Scientist: The target is a 2Fe-2S ferredoxin-type domain-containing protein from Chitinophagaceae, possibly one domain of it.
Target sequence: MYQIKVKFEQVGRSPVVLHQVAASQSLLDICLDNGIELQHKCGASCACSTCHLYVVTGMAFLSGITSREEDFIERAENPRPESRLGCQCTLLPGTGELEIMVPDQQQFVQEEEGILL
Starting antibody, heavy chain then light chain: VH: EVQLQESGPSLVKPSQTLSLTCSVTGDSASSRAVSWIRKFPGNKLEYMGYIDVSGNTYYHPSLKSRISITRDTSKNQHYLQLSSVTTEDTATYYCANFNPRYWGEGTLVTVSA VL: DIVLTQSPATLSVTPGDSVSLSCRASQSVDSFLHWYQQKSHESPRLLIKYASQLESGIPSRFSGSGSGTDFTLSINSVETEDFGMYFCQQTRSRPSTFGGGTKLEIK

Computed backbone of the complex, before any changes:
């Protein structure tokens, strides 16, 4: 079972601590199941970069990054070495603590549906 | 698969600006983050910085006053400019993808009077 | 800046030997430690990412281990094409930094 602290780049949004998170789930699924919005326009198929997030600590508890995932991360805004795609990050068997950061997703909820500013 | 290739002058005089071009070809070449790395004589590597798909840059703190990384999306080219060079900037310069995994062939730039 | 210290500086071996190369960080880099090989007149080649994940296309005789500050690249049964320079890189903290390298050479 895992503990996951979810932080947000969006100013004024308080961290959420998720307790007793079971292994074998993606970070995207964990977010959605707990009411945390994370874009996923390609339906979790690793064909876009919209479920981009940062793994601040606990990368070792997640499934290994593939070259395909890395390719799509390179296409995201503000990629970092701790960048992952939420749909591709599966919690490995075990226990531990993770800290993740959800990027500012203002461009997905503002002016003109689906248009970035 | 993406390919990267550096080009530019191999000799630059002290106090001038070093200018290099990275040409990117292959899948999604126009939509990629590009980084610059240099290798000094003596096998020391330095990650210089990168530019992402939106034009956001990161620069190594020791270079931030002299470095500019830019891109021209219509040409799939990325540019490195390093101003006020000295002989200590003599190195092989590489462009690469973001972390980096895929590297260009590298180009030796000698800074000499 | 995080300093990566690689040891030994030079390692002389006979093909068929098994070897370990060390990389030590001045502060924790978690698992954000990567290994590269660079042969003469070639660009660096990624071998291991995130301390222990073998890059696609790299022979299984290469492996990586460690976390935090102490990391090891292991080569089981060195082959003649393995001679060259080996570098570690950390990407935990900006600026990203590289170790000074280990030269693997034929005895």
């Amino acid at each position: 079972m895992y503990q996951i602290k979810v932080k947000f780049e969006q100013v004024g949004r308080s961290p959420v601590v998720l307790h007793q998170v079971a292994a074998s789930q993606s970070l995207l699924d964990i977010c959605l199941d707990n009411g945390i919005e994370l874009q996923h326009k390609c339906g979790a198929s690793c064909a876009c970069s919209t479920c981009h997030l940062y793994v601040v600590t606990g990368m070792a508890f997640l499934s290994g990054i593939t070259s395909r995932e890395e390719d799509f991360i390179e296409r995201a805004e503000n990629p970092r070495p701790e960048s992952r795609l939420g749909c591709q990050c599966t919690l490995l068997p075990g226990t531990g603590e993770l800290e993740i950061m959800v990027p500012d997703q203002q461009q997905f909820v503002q002016e003109e549906e689906g248009i970035l500013l | 698969e993406v390919q990267l290739q550096e080009s530019g002058p191999s000799l630059v005089k002290p106090s001038q600006t070093l200018s290099l071009t990275c040409s990117v070809t292959g899948d999604s070449a126009s939509s990629r983050a590009v980084s610059w790395i240099r290798k000094f004589p003596g096998n020391k590597l330095e990650y210089m910085g990168y530019i992402d798909v939106s034009g956001n840059t990161y620069y190594h703190p020791s270079l931030k006053s002299r470095i500019s990384i830019t891109r021209d999306t219509s040409k799939n080219q990325h540019y490195l400019q390093l101003s006020s060079v000295t002989t200590e900037d003599t190195a092989t310069y590489y462009c690469a993808n973001f972390n980096p995994r895929y590297w260009g062939e590298g180009t030796l730039v000698t800074v000499s009077a | 800046d995080i300093v990566l210290t690689q040891s030994p500086a030079t390692l002389s071996v006979t093909p068929g030997d098994s070897v370990s190369l060390s990389c030590r960080a001045s502060q924790s880099v978690d698992s954000f430690l990567h290994w590269y090989q660079q042969k003469s007149h070639e660009s660096p080649r990624l071998l291991i990412k995130y301390a222990s994940q073998l890059e696609s296309g790299i022979p299984s005789r290469f492996s990586g281990s460690g976390s935090g500050t102490d990391f090891t690249l292991s080569i089981n049964s060195v082959e003649t094409e393995d001679f060259g320079m080996y570098f570690c890189q950390q990407t935990r903290s900006r600026p990203s930094t590289f170790g000074g390298g280990t030269k693997l050479e034929i005895k």
Both the complexes and the verdicts on binding are computed, from modelled structures and how favorable their interfaces look; nothing here is measured. Residues are numbered sequentially along each chain. The first mutant is heavy N99F + light S96W. N99 is in CDR-H3 and S96 in CDR-L3, and neither has a steady contact with the target. Is it predicted to strengthen or weaken binding?

Colleague: Predicted to strengthen it, plainly, so both mutations carry forward as the running best. Heavy F99 now packs against the target's E70, I73 and E74, and light W96 against its P81. The likely reason is that two large aromatic side chains cover target surface that the small polar ones left alone. The mutations come together, so neither can take the credit.

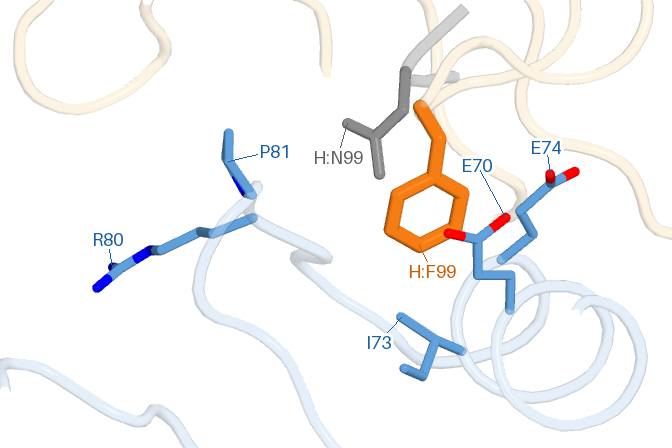
Close-up of heavy N99F with the target's E70, I73, E74, R80 and P81; the old side chain is gray, the new one orange and the target blue. Here and below, any dashes link polar atoms that lie close in one sampled model; the discussion ignores those that don't recur across predictions.

Scientist: Next, heavy Y50K + heavy D52E, both in CDR-H2. Y50 makes only slight contact with the target's P79, while D52 hydrogen-bonds to the backbone of N78 and packs against P79. Does the mutant raise, lower or preserve binding?

Colleague: It preserves it, by prediction, and the running best stands. K50 gains a hydrogen bond to the backbone of the target's P79. E52 still packs there but loses the bond to N78. One polar contact gained for one lost may explain the even result, though some packing by heavy V53, N97 and F98 also goes.

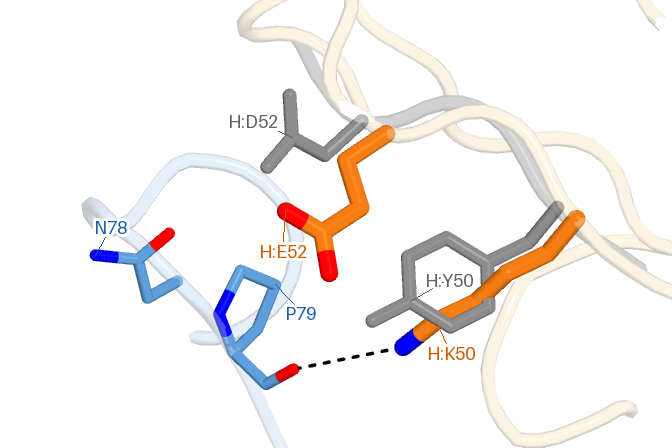
Close-up of heavy Y50K and D52E with the target's N78 and P79.

Scientist: Now light Q53I + light W96I. Q53, in CDR-L2, packs against the target's G64 and hydrogen-bonds to the backbone of I65. W96 packs against P81. Does this reduce how well the binder holds onto the target?

Colleague: Yes, the predicted hold is reduced, and the running best is unchanged. I53 has only light contact with the target's G64 and I65, and I96 only light contact with P81. Isoleucine cannot replace glutamine's side-chain hydrogen bond, and it offers less surface than tryptophan; either loss could contribute.

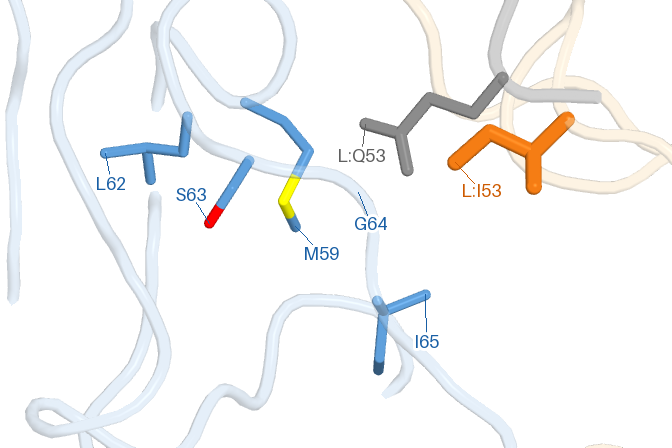
Close-up of light Q53I with the target's M59, L62, S63, G64 and I65.

Scientist: Consider heavy Y50W + light Y50F. Heavy Y50 has that slight contact with P79. Light Y50, in CDR-L2, packs against the target's M59 and I65 and hydrogen-bonds to the backbone of P81. Would the mutant disrupt binding?

Colleague: Yes, binding is predicted to be badly disrupted, so neither mutation is kept. The model settles on no dependable pose, which leaves no new contacts to read. One plausible factor is that phenylalanine lacks the hydroxyl light Y50 needs for its hydrogen bond, but heavy Y50W may matter too.

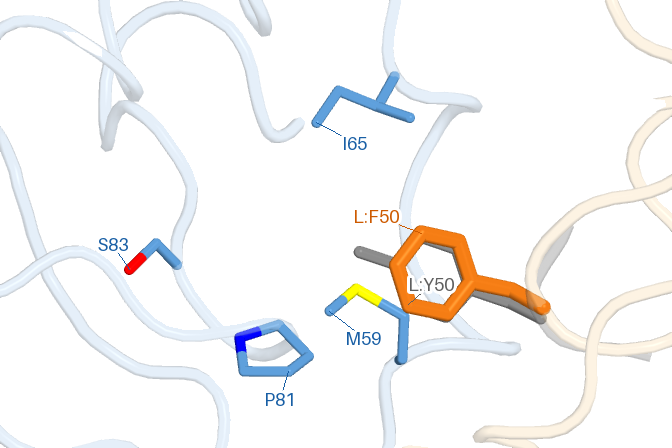
Close-up of light Y50F with the target's M59, I65, P81 and S83.

Scientist: What about heavy R32Y + light F32H? Heavy R32, in CDR-H1, forms salt bridges with the target's D71 and E74, packs against D71 and sits near the like-charged R75. Light F32, in CDR-L1, packs against M59, P81 and E82. Is the binder improved?

Colleague: It appears not; predicted binding worsens by a large margin, and the running best stays. Again there is no reliable pose to read contacts from. Tyrosine has no positive charge to offer the target's acidic D71 and E74, which probably hurts, but the light-chain mutation can't be ruled out as a cause.

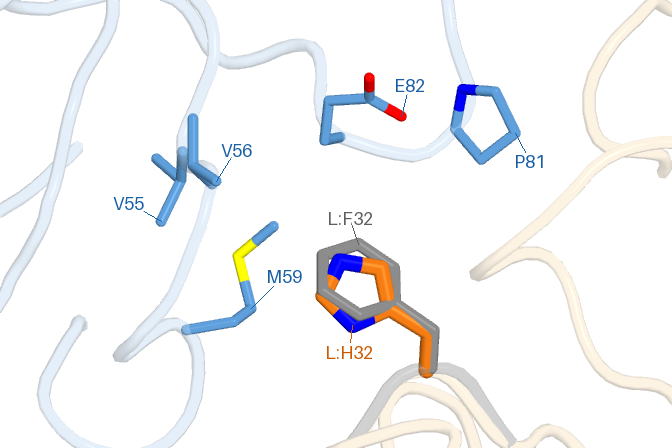
Close-up of light F32H, laid onto the earlier design's pose, with the target's V55, V56, M59, P81 and E82.

Scientist: Then heavy S28N + light W96V. S28, in CDR-H1, hydrogen-bonds to the target's R75, and W96 packs against P81. Is this predicted to strengthen or weaken binding?

Colleague: Predicted to weaken it, and by a lot, so the running best holds. N28 packs against the target's R75 without the hydrogen bond, and V96 has no steady contact at all. Valine is probably too small to replace tryptophan's contact with P81, though the share due to S28N is unknown.

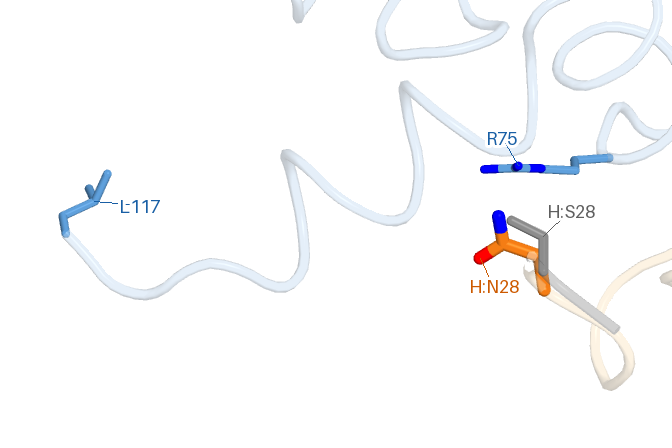
Close-up of heavy S28N with the target's R75 and L117.

Scientist: Heavy N97R + light Q53F is next. N97, in CDR-H3, hydrogen-bonds to the target's E74 and packs against it. Q53 packs against G64 and bonds to the backbone of I65. Does the mutant raise, lower or preserve binding?

Colleague: Predicted binding is preserved, and the running best doesn't change. R97 forms salt bridges with the target's D71 and E74, and F53 keeps the packing on G64 but not the bond to I65. The added charge pairing may offset that lost bond. Elsewhere, heavy S28 loses its bond to R75.

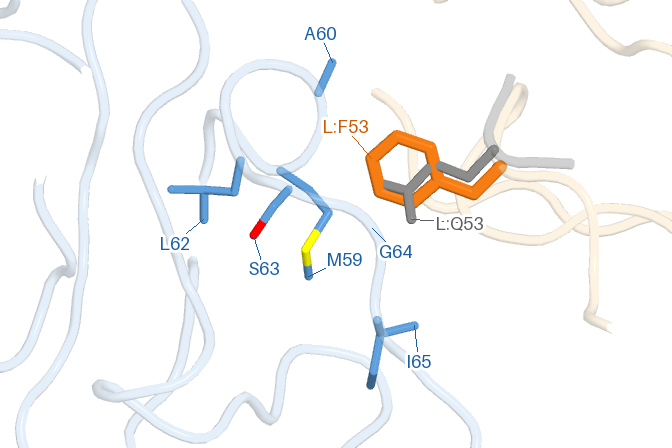
Close-up of light Q53F with the target's M59, A60, L62, S63, G64 and I65.

Scientist: Take heavy D52H + light Y50I. D52 holds the backbone of the target's N78 and packs against P79. Light Y50 packs against M59 and I65 and bonds to the backbone of P81. Does the pair of mutations reduce the binder's hold?

Colleague: Yes, the hold is predicted to fall sharply, and both mutations are dropped. No trustworthy pose emerges. Isoleucine has neither an aromatic ring nor a hydroxyl, so it probably can't do light Y50's job; how much D52H adds is unclear.

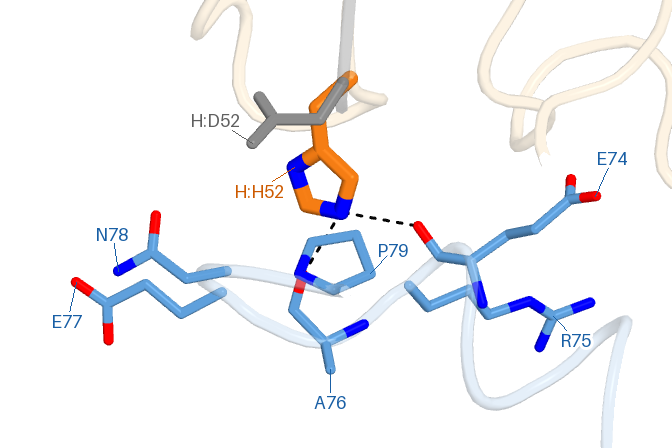
Close-up of heavy D52H with the target's E74, R75, A76, E77, N78 and P79.

Scientist: Heavy S31P + light D30S now. S31, in CDR-H1, lightly touches the target's E74 and R75. D30, in CDR-L1, lightly touches V56, T57 and G58. Would this disrupt binding?

Colleague: Yes, predicted binding is plainly weaker, and the running best remains. P31 keeps a light touch on the target's R75 only, and S30 has no steady contact. Such small losses don't really explain the result.

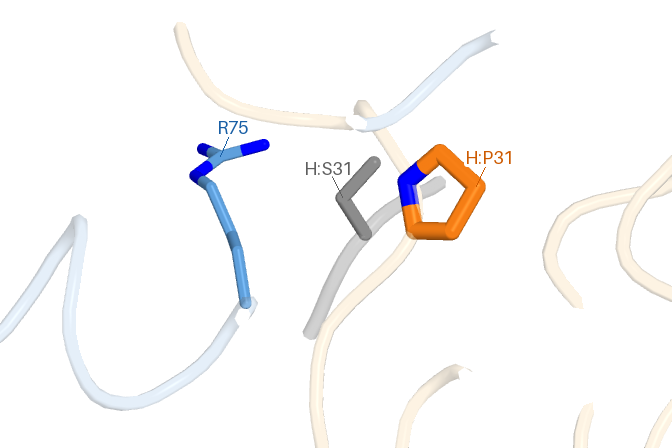
Close-up of heavy S31P with the target's R75.

Scientist: Heavy R32E + light S31Y returns to the arginine that pairs with the target's D71 and E74. Light S31, in CDR-L1, only grazes M59 and A60. Is the binder improved by this mutant?

Colleague: It appears not; the predicted loss is large, and the running best is kept. The pose is too uncertain to list contacts. A negative side chain facing the target's D71 and E74 would be expected to repel them, though S31Y could also contribute.

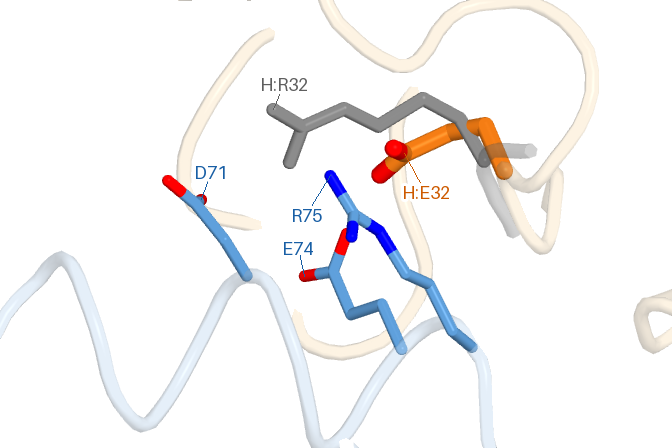
Close-up of heavy R32E with the target's D71, E74 and R75.

Scientist: Next is heavy D52N + light Q53E. D52 bonds to the backbone of the target's N78 and packs against P79; Q53 packs against G64 and bonds to the backbone of I65. Stronger or weaker binding?

Colleague: Predicted to weaken it, so the running best stays put. N52 hydrogen-bonds to the backbone of the target's E77 instead of N78 and no longer packs against P79. E53 has only light contact with G64 and I65. The likeliest reason is simply that both positions lose contact.

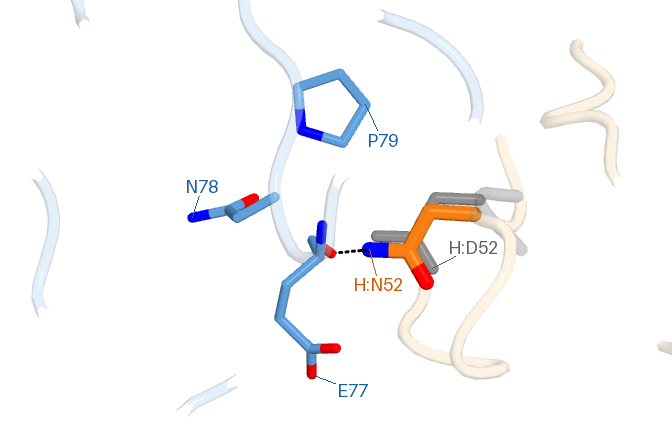
Close-up of heavy D52N with the target's E77, N78 and P79.

Scientist: Light Q53W + light T91L keeps to the light chain. Q53 has the contacts just described, and T91, in CDR-L3, packs against the target's P81. Does binding rise, fall or hold?

Colleague: It rises, by prediction, and this mutant becomes the running best. W53 packs against the target's M59, S63, G64 and I65, while L91 still packs against P81. Heavy R101 also gains a salt bridge with D71. Tryptophan's broad surface probably helps, but T91L came with it.

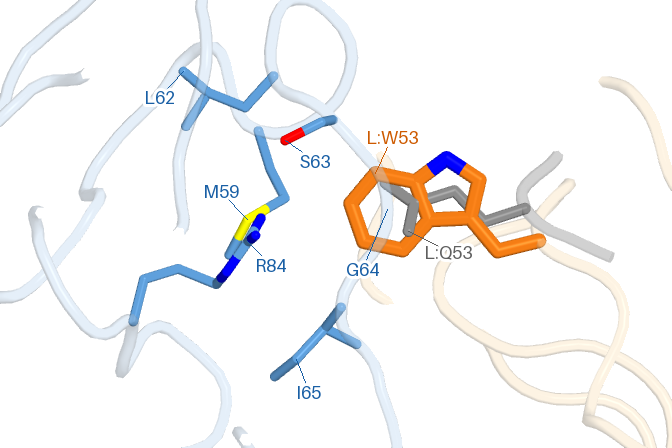
Close-up of light Q53W with the target's M59, L62, S63, G64, I65 and R84.

Scientist: From there, heavy A33S + light W53R. A33, in CDR-H1, has slight contact with the target's E74, and W53 packs against M59, S63, G64 and I65. Does this reduce the hold?

Colleague: Yes, the predicted hold drops a great deal, and W53 stays in the running best. S33 gains a hydrogen bond to the backbone of the target's E74. R53 bonds to the backbone of L62 but packs only against G64. The lost aromatic packing probably outweighs the new polar contacts.

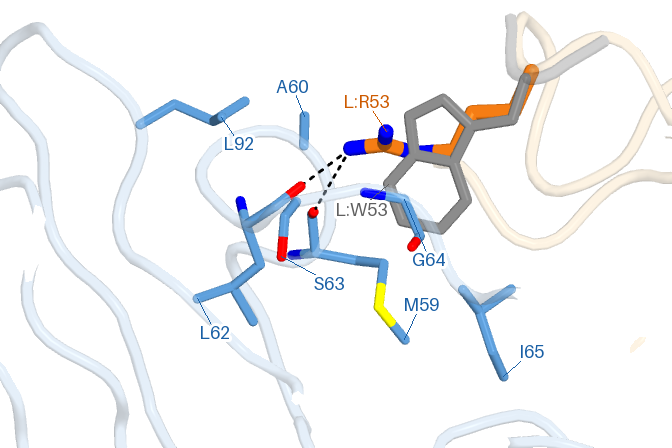
Close-up of light W53R with the target's M59, A60, L62, S63, G64, I65 and L92.

Scientist: Heavy F98I + light R92L, both in third CDR loops. F98 packs against the target's E74, P79, R80 and P81, and its backbone bonds to E74. R92 hydrogen-bonds to the backbone of V56. Would the mutant disrupt binding?

Colleague: Yes, severely, according to the prediction, and the running best is retained. I98 has slight contact with the target's E74 and P79, and L92 none that is steady. Heavy F99 picks up packing on P79, R80 and P81, but evidently not enough. Isoleucine is smaller than phenylalanine, and leucine can't form arginine's hydrogen bond; both may count.

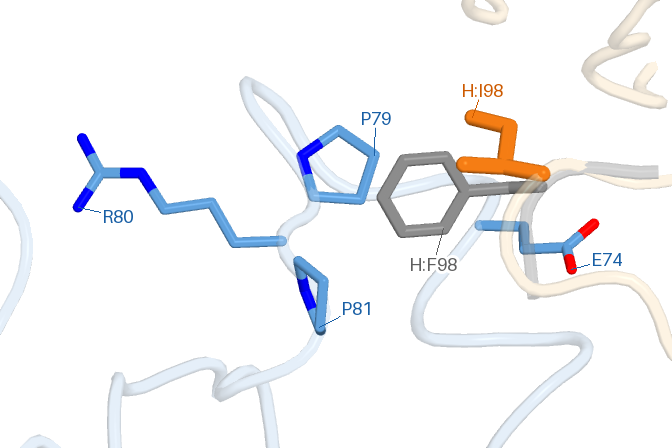
Close-up of heavy F98I with the target's E74, P79, R80 and P81.

Scientist: Heavy R32K + heavy Y102F. R32 has its salt bridges with the target's D71 and E74, and Y102, in CDR-H3, lightly touches D71. Is the binder improved?

Colleague: It appears not; predicted binding is about the same, and the running best stands. K32 keeps both salt bridges, and F102 has no steady contact. Retaining the positive charge is the likely reason little changes.

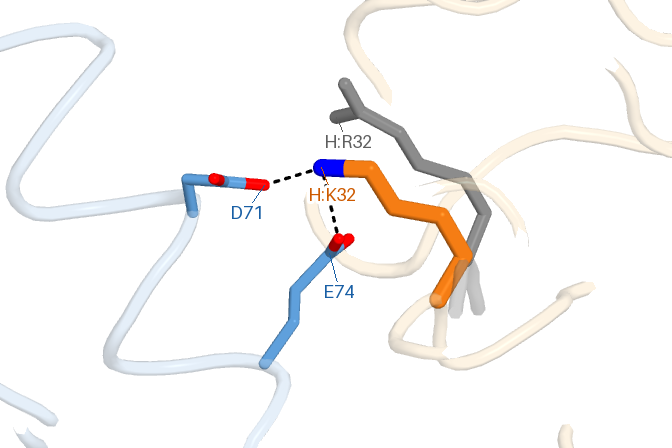
Close-up of heavy R32K with the target's D71 and E74.

Scientist: Heavy V34W + heavy P100M involves V34 in CDR-H1 and P100 in CDR-H3, neither in steady contact with the target. Is binding predicted to strengthen or weaken?

Colleague: Predicted to strengthen it, so both mutations join the running best. W34 and M100 still don't contact the target. Elsewhere, heavy N56 gains a hydrogen bond to the target's E77, and the backbone of heavy F99 gains one to E74. Any effect would have to be indirect, and the contacts don't show how it arises.

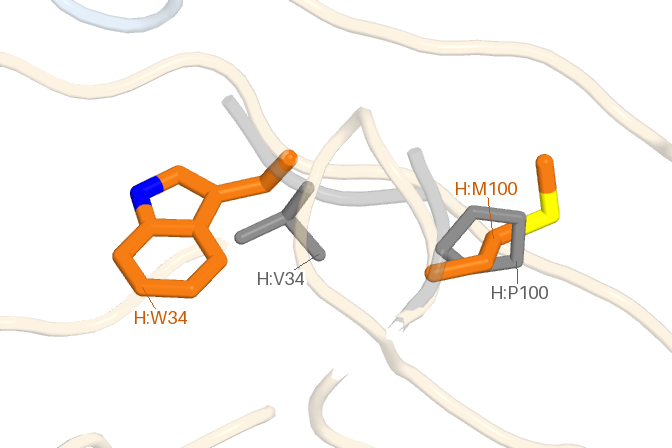
Close-up of heavy V34W and P100M, with no target residue near enough to be drawn.

Scientist: Heavy D52F + heavy R101E. D52 bonds to the backbone of the target's N78 and packs against P79. R101, in CDR-H3, forms salt bridges with E70 and D71 and packs against S67. Does this raise, lower or preserve binding?

Colleague: It lowers it, by prediction, and the running best is unchanged. F52 packs against the target's N78 and P79 without the hydrogen bond. E101 packs against E70 but sits near E70, D71 and E74, all negative like itself. That repulsion is a likely cause, though D52F may add to it. Heavy N56 also loses its bonds to E77 and N78.

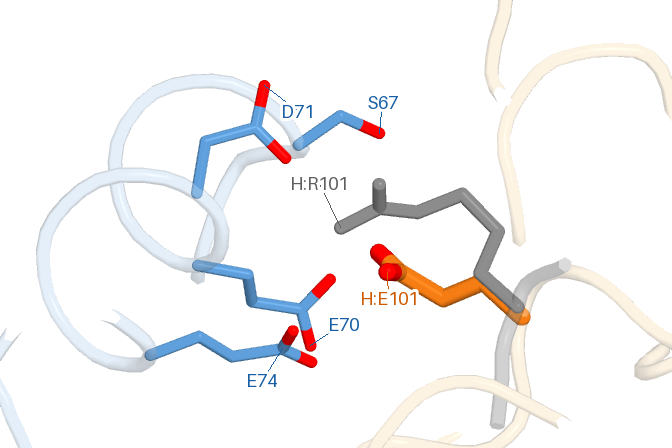
Close-up of heavy R101E with the target's S67, E70, D71 and E74.

Scientist: Which design comes out best overall, and what is its sequence?

Colleague: The one carrying heavy V34W, N99F and P100M with light Q53W, T91L and S96W. It is predicted to bind far better than the starting antibody.
Final design, heavy chain then light chain: VH: EVQLQESGPSLVKPSQTLSLTCSVTGDSASSRAWSWIRKFPGNKLEYMGYIDVSGNTYYHPSLKSRISITRDTSKNQHYLQLSSVTTEDTATYYCANFFMRYWGEGTLVTVSA VL: DIVLTQSPATLSVTPGDSVSLSCRASQSVDSFLHWYQQKSHESPRLLIKYASWLESGIPSRFSGSGSGTDFTLSINSVETEDFGMYFCQQLRSRPWTFGGGTKLEIK

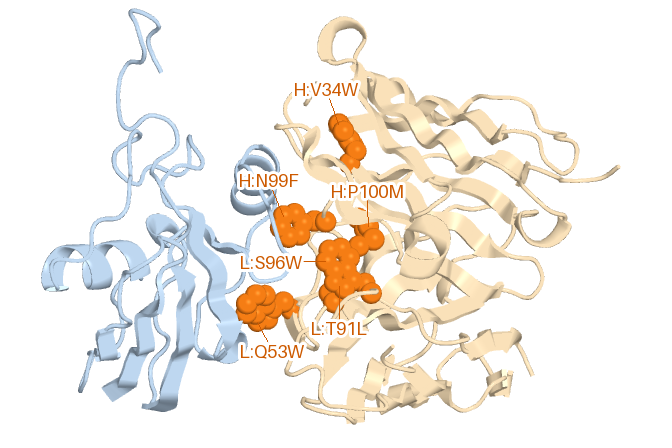
The whole final complex, target pale blue and binder pale orange, with the side chains that differ from the start shown as orange spheres.

Scientist: So what does this target want from a binder?

Colleague: The predictions favor positive charge facing the target's acidic E70, D71 and E74. At heavy 32, arginine or lysine serves, while the mutants with tyrosine or glutamate fall far behind. Heavy R101 is best kept positive too. Heavy 97 accepts asparagine or arginine.

They also favor broad aromatic surface. Heavy F98 and F99 cover the stretch from E70 to P81, and light W96 sits on P81. Light 53 does best as tryptophan on M59 to I65; phenylalanine is about even with glutamine, while isoleucine, glutamate and arginine come with losses. Light Y50 looks worth keeping with both its ring and its hydroxyl.

Heavy D52 is best left alone: glutamate is roughly neutral, but the mutants with histidine, asparagine or phenylalanine all do worse. Avoid negative charge at heavy 32 and 101, and small aliphatic side chains at light 96. Larger residues at heavy 34 and 100 are favored, for reasons the contacts don't reveal.

Every mutant here combines two mutations, so each of these lessons is a well-supported guess at best, not an isolated effect.